# Substitutions in a nanobody against a Tetrahymena Skp1 homolog

The target was the S-phase kinase-associated protein 1 homolog from Tetrahymena thermophila.

Target sequence: MDKGSTKVKLLSLENEIIEVDEEVAKKSQLIKNMIEDTGTEDDIPIPNVKKEILLKILEYCEKHKNDNPPEIEKPLTTSNLSELVDPYDAKFIDIENLEQLFEIILAANYLDIKSLLDLACAKVATLIKNKTPDEIRKTFNIPNDFTPEEEAQIREENKWAEEATS

Starting nanobody, numbered sequentially along the chain: EVQLVESGGGLVQPGGSLRLSCAASGRIGTILFQAWYRQAPGKGRELVAGIFFDGATQYADSVKGRFTISRDNAKNTLYLQMNSLRPEDTAVYYCVALGLEPDPSGGGKPRLSLYWGQGTLVTVSS

All structures and binding changes described here were computed by a model, and none was measured.

## Round 1: D54S/Q58I/P110V

In the nanobody's CDR2, D54 lay against target C121 and made a backbone hydrogen bond to K74, but sat near the like-charged D118. Binder Q58 grazed target K129 and N130, while P110 in CDR3 rested on target F102, E103 and L106.

Predicted binding was stronger, and this became the working design. The pose shifted, with binder I58 and the T57 backbone engaging target L76, while V110 kept the proline's partners. Relief of charge repulsion and added hydrophobic packing probably contributed, though their effects could not be separated.

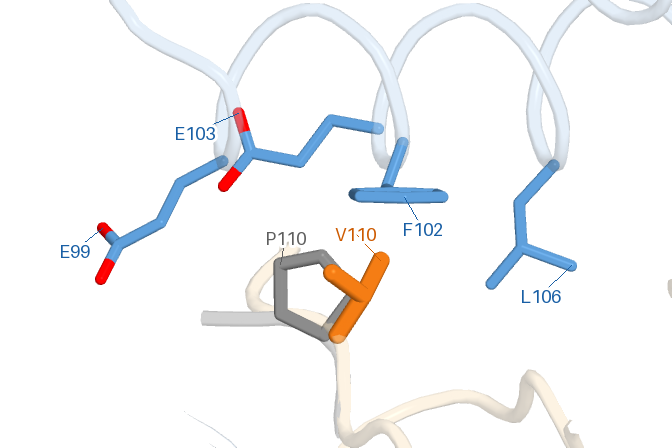
P110V beside target E99, F102, E103 and L106, with the old side chain gray, the new one orange and target residues blue. Only one of the repeated predictions is pictured each time, with dashes for its possible hydrogen bonds; the text goes by what most predictions agree on, which may be fewer bonds.

## Round 2: F53L/L100V/L112V

F53 in CDR2 touched target N109 and L117. In CDR3, L100 covered target F102, I105 and L106, and L112 met target F102, F140 and I142.

Predicted binding was essentially unchanged, so the working design stood. L53 kept both partners, while V100 lost target I105 and V112 lost target F140. New packing from CDR1 may have offset the shorter side chains.

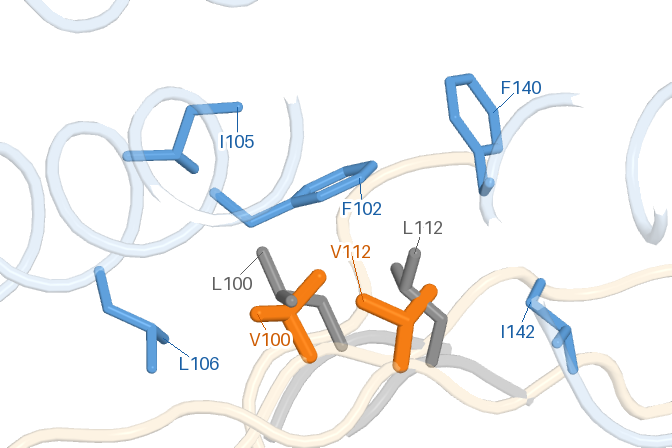
L112V and L100V with target F102, I105, L106, F140 and I142.

## Round 3: L100V

Binder L100, spanning F102, I105 and L106 on one target helix, was next shortened on its own.

The substitution was computed to be unfavorable and was dropped. V100 reached only target L106, suggesting that leucine's extra carbon helped it span this hydrophobic face.

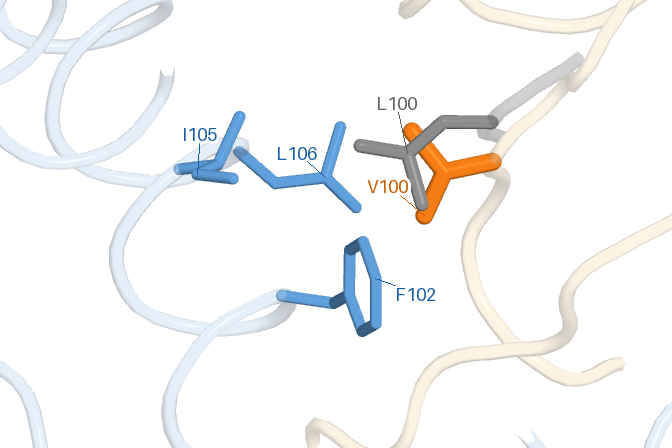
L100V with target F102, I105 and L106.

## Round 4: L32V/A56W/T57V

L32 in CDR1 contacted target F102 and I105. In CDR2, A56 skimmed target K74, and T57 shared a backbone hydrogen bond with target L76.

Predicted binding was weaker, and the set was discarded. W56 reached target I72, K74, L76 and A122 and hydrogen-bonded to D118, but the pose shifted. V57 lost the backbone bond, binder I58 left target L76, and V32 lost target I105. Accommodating the bulky indole may have cost more than it gained.

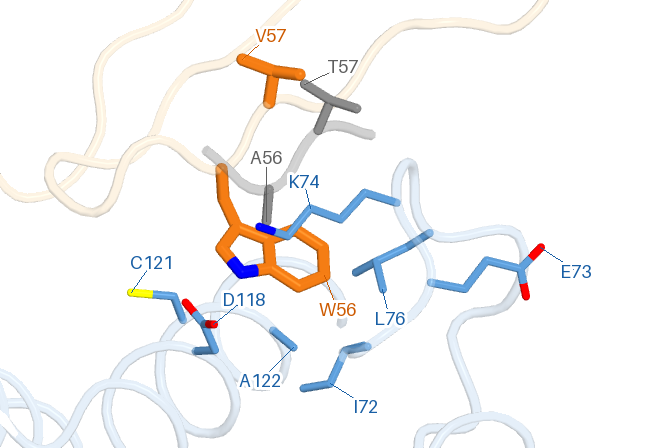
A56W and T57V with target I72, E73, K74, L76, D118, C121 and A122.

## Round 5: Y59W/K109Y/V110Y

Y59 in CDR2 lay on target P75 and made a backbone hydrogen bond to K129. In CDR3, K109 brushed target E103, and V110 sat on target F102, E103 and L106.

These substitutions were expected to hurt badly and were rejected. The nanobody could not be placed reliably, leaving no contacts to explain the loss.

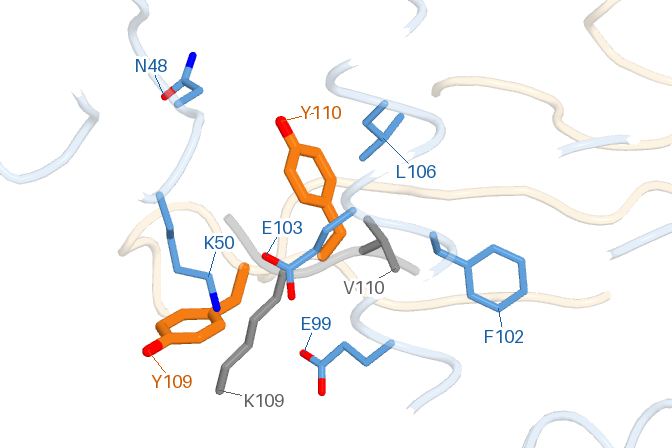
V110Y and K109Y with target N48, K50, E99, F102, E103 and L106.

## Round 6: S113Y

S113 in CDR3 made only glancing contact with target I142.

With tyrosine there, predicted binding was greatly reduced, so serine stayed. Y113 merely grazed target I142 and D145, while over in CDR2, F52 and S54 both lost target C121. The local contacts did not explain so large an effect.

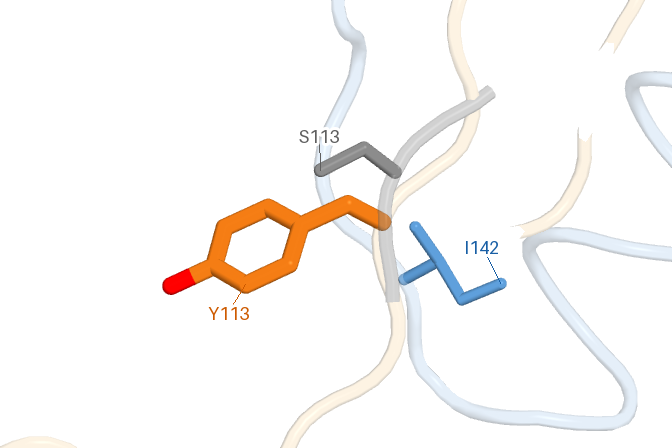
S113Y beside target I142.

## Round 7: Y59L/L98K/L100D/V110R

Binder Y59 rested on target P75. In CDR3, L98 touched target F140, while L100 and V110 shared target F102 and L106.

Predicted binding was far weaker, and nothing was carried forward. In a different pose, K98 and R110 formed salt bridges with target E99 and E103, respectively, but D100 kept only target L106 and L59 had no stable partner. The ion pairs probably could not repay the cost of bringing charges onto a largely hydrophobic surface.

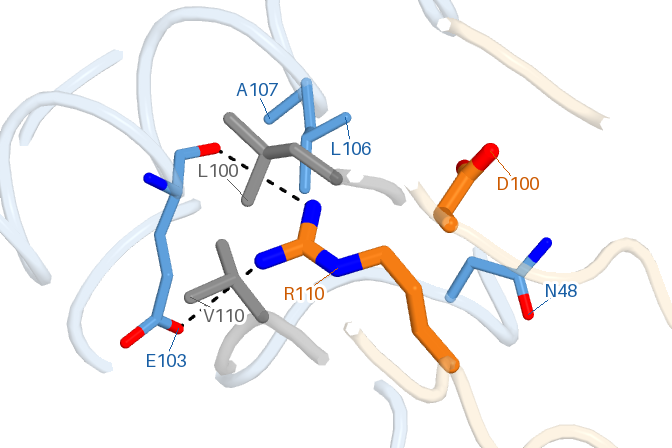
V110R and L100D with target N48, E103, L106 and A107, the old binder superimposed on the new pose.

## Round 8: F53I

The ring of binder F53 lay against target N109 and L117.

Isoleucine improved predicted binding and entered the working design. I53 retained only target L117, while T30 in CDR1 picked up target L106. A compact, branched side chain may have let the neighboring loops settle better, though its own contacts did not explain the gain.

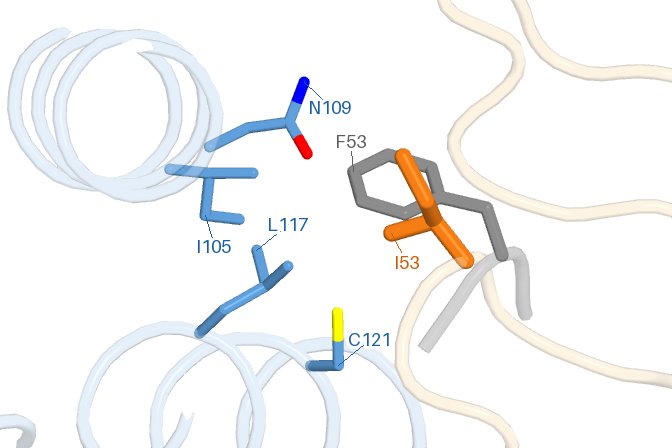
F53I with target I105, N109, L117 and C121.

## Round 9: G55E/T57L/S113F

Binder G55 and S113 barely reached target K74 and I142, respectively. T57 sat on target P75 and bonded to the L76 backbone.

The set was computed to be about neutral and was not kept. E55 and F113 remained peripheral, and L57 preserved both interactions, consistent with a main-chain role. Tolerance of F113 here argued against blaming ring size alone for round 6.

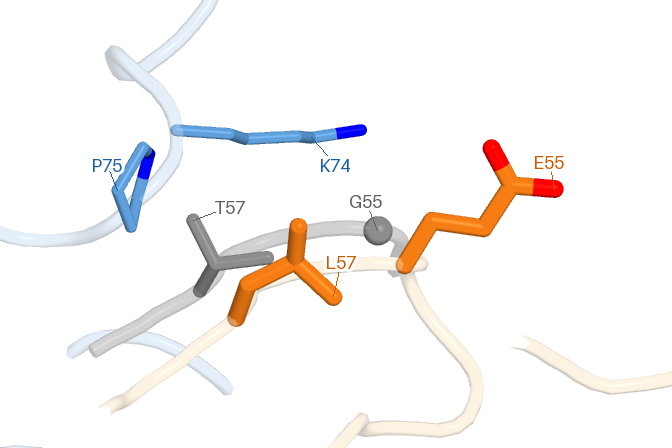
T57L and G55E with target K74 and P75.

## Round 10: P102L

The nanobody's P102, in CDR3, leaned on target L106.

Predicted binding hardly moved, and proline was retained. Leucine added target N48, but binder T30 lost target L106 and binder L112 lost target F140, so gains and losses plausibly canceled.

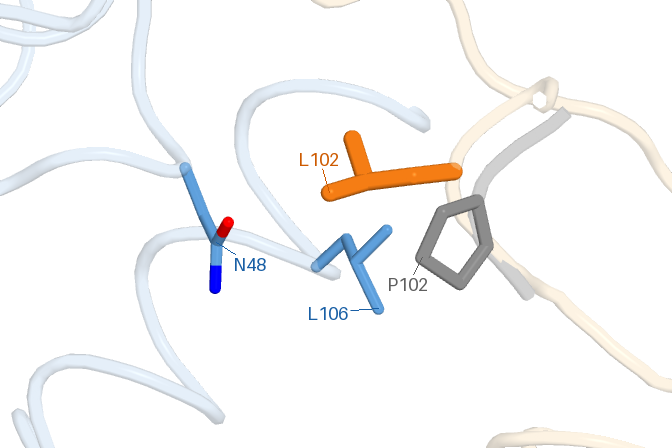
P102L with target N48 and L106.

## Round 11: F52L/K109S/L114F

F52 in CDR2 stretched across target C121, V124, A125 and I128. In CDR3, K109 skimmed target E99 and E103, and L114 contacted target P133, R137 and I142.

The combination reduced predicted binding and was set aside. L52 fell short of target I128, F114 traded target P133 and I142 for I136, and S109 stayed marginal. Binder I53 also left target L117. Poorer coverage of that helix was a likely cause, although no substitution was isolated.

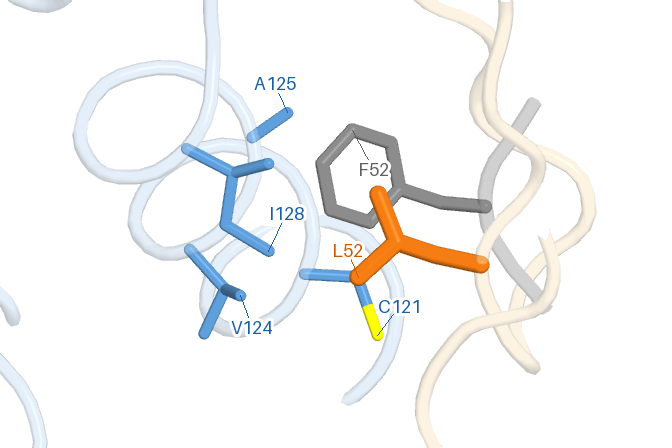
F52L with target C121, V124, A125 and I128.

## Round 12: T30M/G55Y/V110S

Binder T30 touched target L106, G55 lay just within reach of target K74, and V110 covered target F102, E103 and L106.

No clear change in binding was predicted, and the working design stood. M30 moved to target N109, Y55 added little, and S110 still met target F102 and L106. Position 110 apparently tolerated a small polar residue in this company.

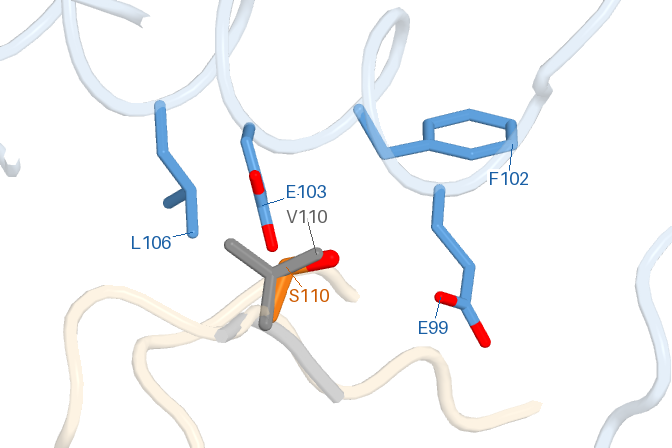
V110S with target E99, F102, E103 and L106.

## Round 13: L100V/E101A/P104E/G108H

Of these CDR3 residues, only L100 was well packed, against target F102, I105 and L106. E101 grazed target L106, P104 had no consistent partner, and G108 brushed target L13, K50 and E103.

The set was expected to hurt and was dropped. H108 gained a backbone hydrogen bond to target K50, but V100 again held only target L106. Given round 3, the valine was the likeliest cause.

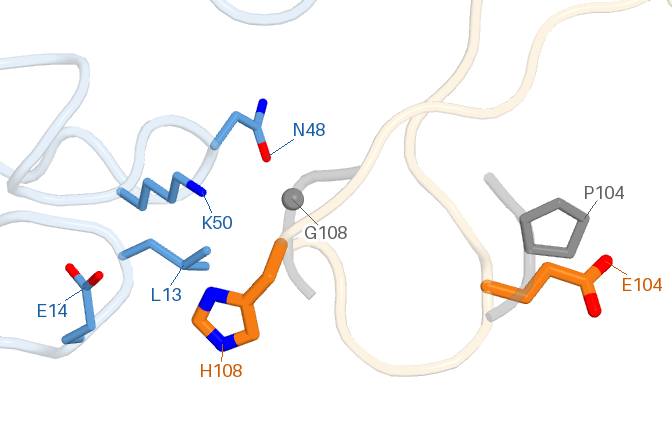
G108H and P104E with target L13, E14, N48 and K50.

## Round 14: A56I/E101A/L112K/S113G

Binder A56, E101 and S113 lightly touched target K74, L106 and I142, respectively. L112 nestled among target F102, F140 and I142.

Predicted binding was slightly stronger, and all four joined the working design. I56 filled the space among target I72, L76, D118, C121 and A122. K112 gave up target F140 but kept F102 and I142 and formed a salt bridge with E99, as suits a long aliphatic chain with a charged tip. Either could account for the small gain.

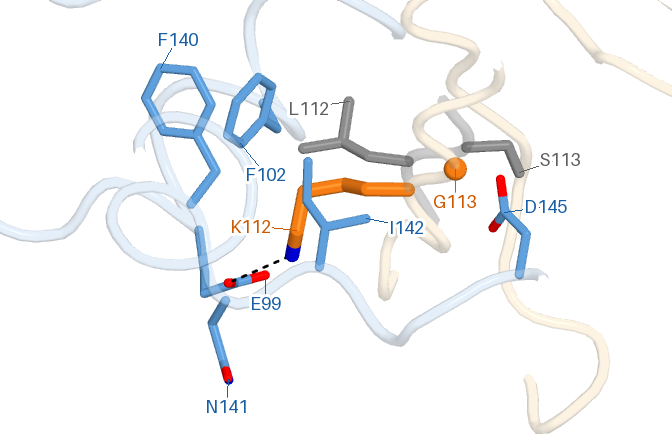
L112K and S113G with target E99, F102, F140, N141, I142 and D145.

## Round 15: T30D/L100V/R111E

Binder T30 rested on target L106, and L100 on target F102, I105 and L106. R111 in CDR3 made no lasting contact.

Predicted binding was about the same, and the set was not adopted. Neither new acid engaged the target steadily. V100 held both target F102 and L106, as in round 2, which may be why it was tolerated.

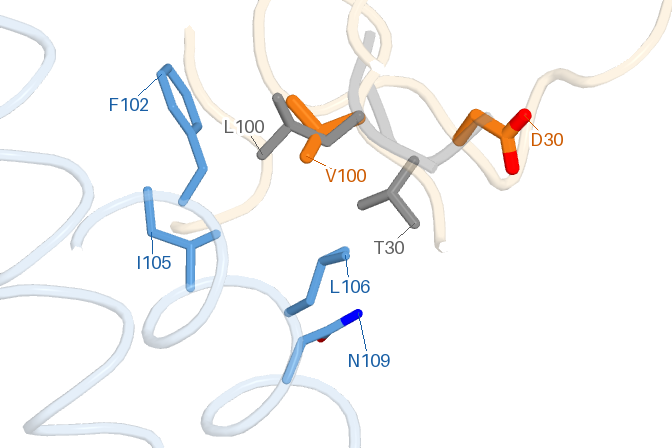
L100V and T30D with target F102, I105, L106 and N109.

## The resulting design: F53I/D54S/A56I/Q58I/E101A/P110V/L112K/S113G

The best design combined rounds 1, 8 and 14. Its interface was modeled with confidence, and its predicted binding was far stronger than at the start.

Final sequence: EVQLVESGGGLVQPGGSLRLSCAASGRIGTILFQAWYRQAPGKGRELVAGIFISGITIYADSVKGRFTISRDNAKNTLYLQMNSLRPEDTAVYYCVALGLAPDPSGGGKVRKGLYWGQGTLVTVSS

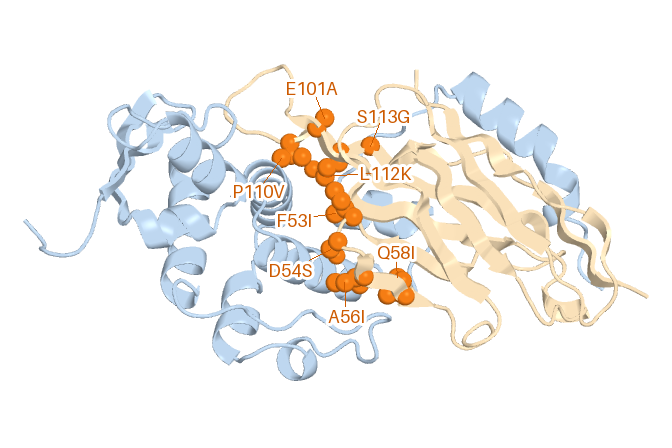
The final complex, with the target pale blue, the binder pale orange and side chains that differ from the start as orange spheres.

The predictions favored hydrophobic coverage of two target helices. Along target L117 to I128, that meant phenylalanine at binder position 52, isoleucine at 53 and 56, and a small neutral residue at 54, near target D118. The backbone of binder T57 and the side chains of I58 and Y59 held the adjacent target loop at P75 and L76. Among the retained substitutions, only F53I was tested alone.

On the helix bearing target F102, I105 and L106, the preferred binder residues were leucines at 32 and 100 and a compact side chain at 110, with lysine fitting at 112, within reach of target E99. Binder Y37, L98, L114 and W116 extended the interface over target P133, F140 and I142.

The predictions argued against shortening binder L100, which was neutral at best, and against tyrosine at 113. They also disfavored combinations that shrank position 52, put tryptophan at 56, loaded 59, 109 and 110 with large aromatics, or charged the hydrophobic center of CDR3.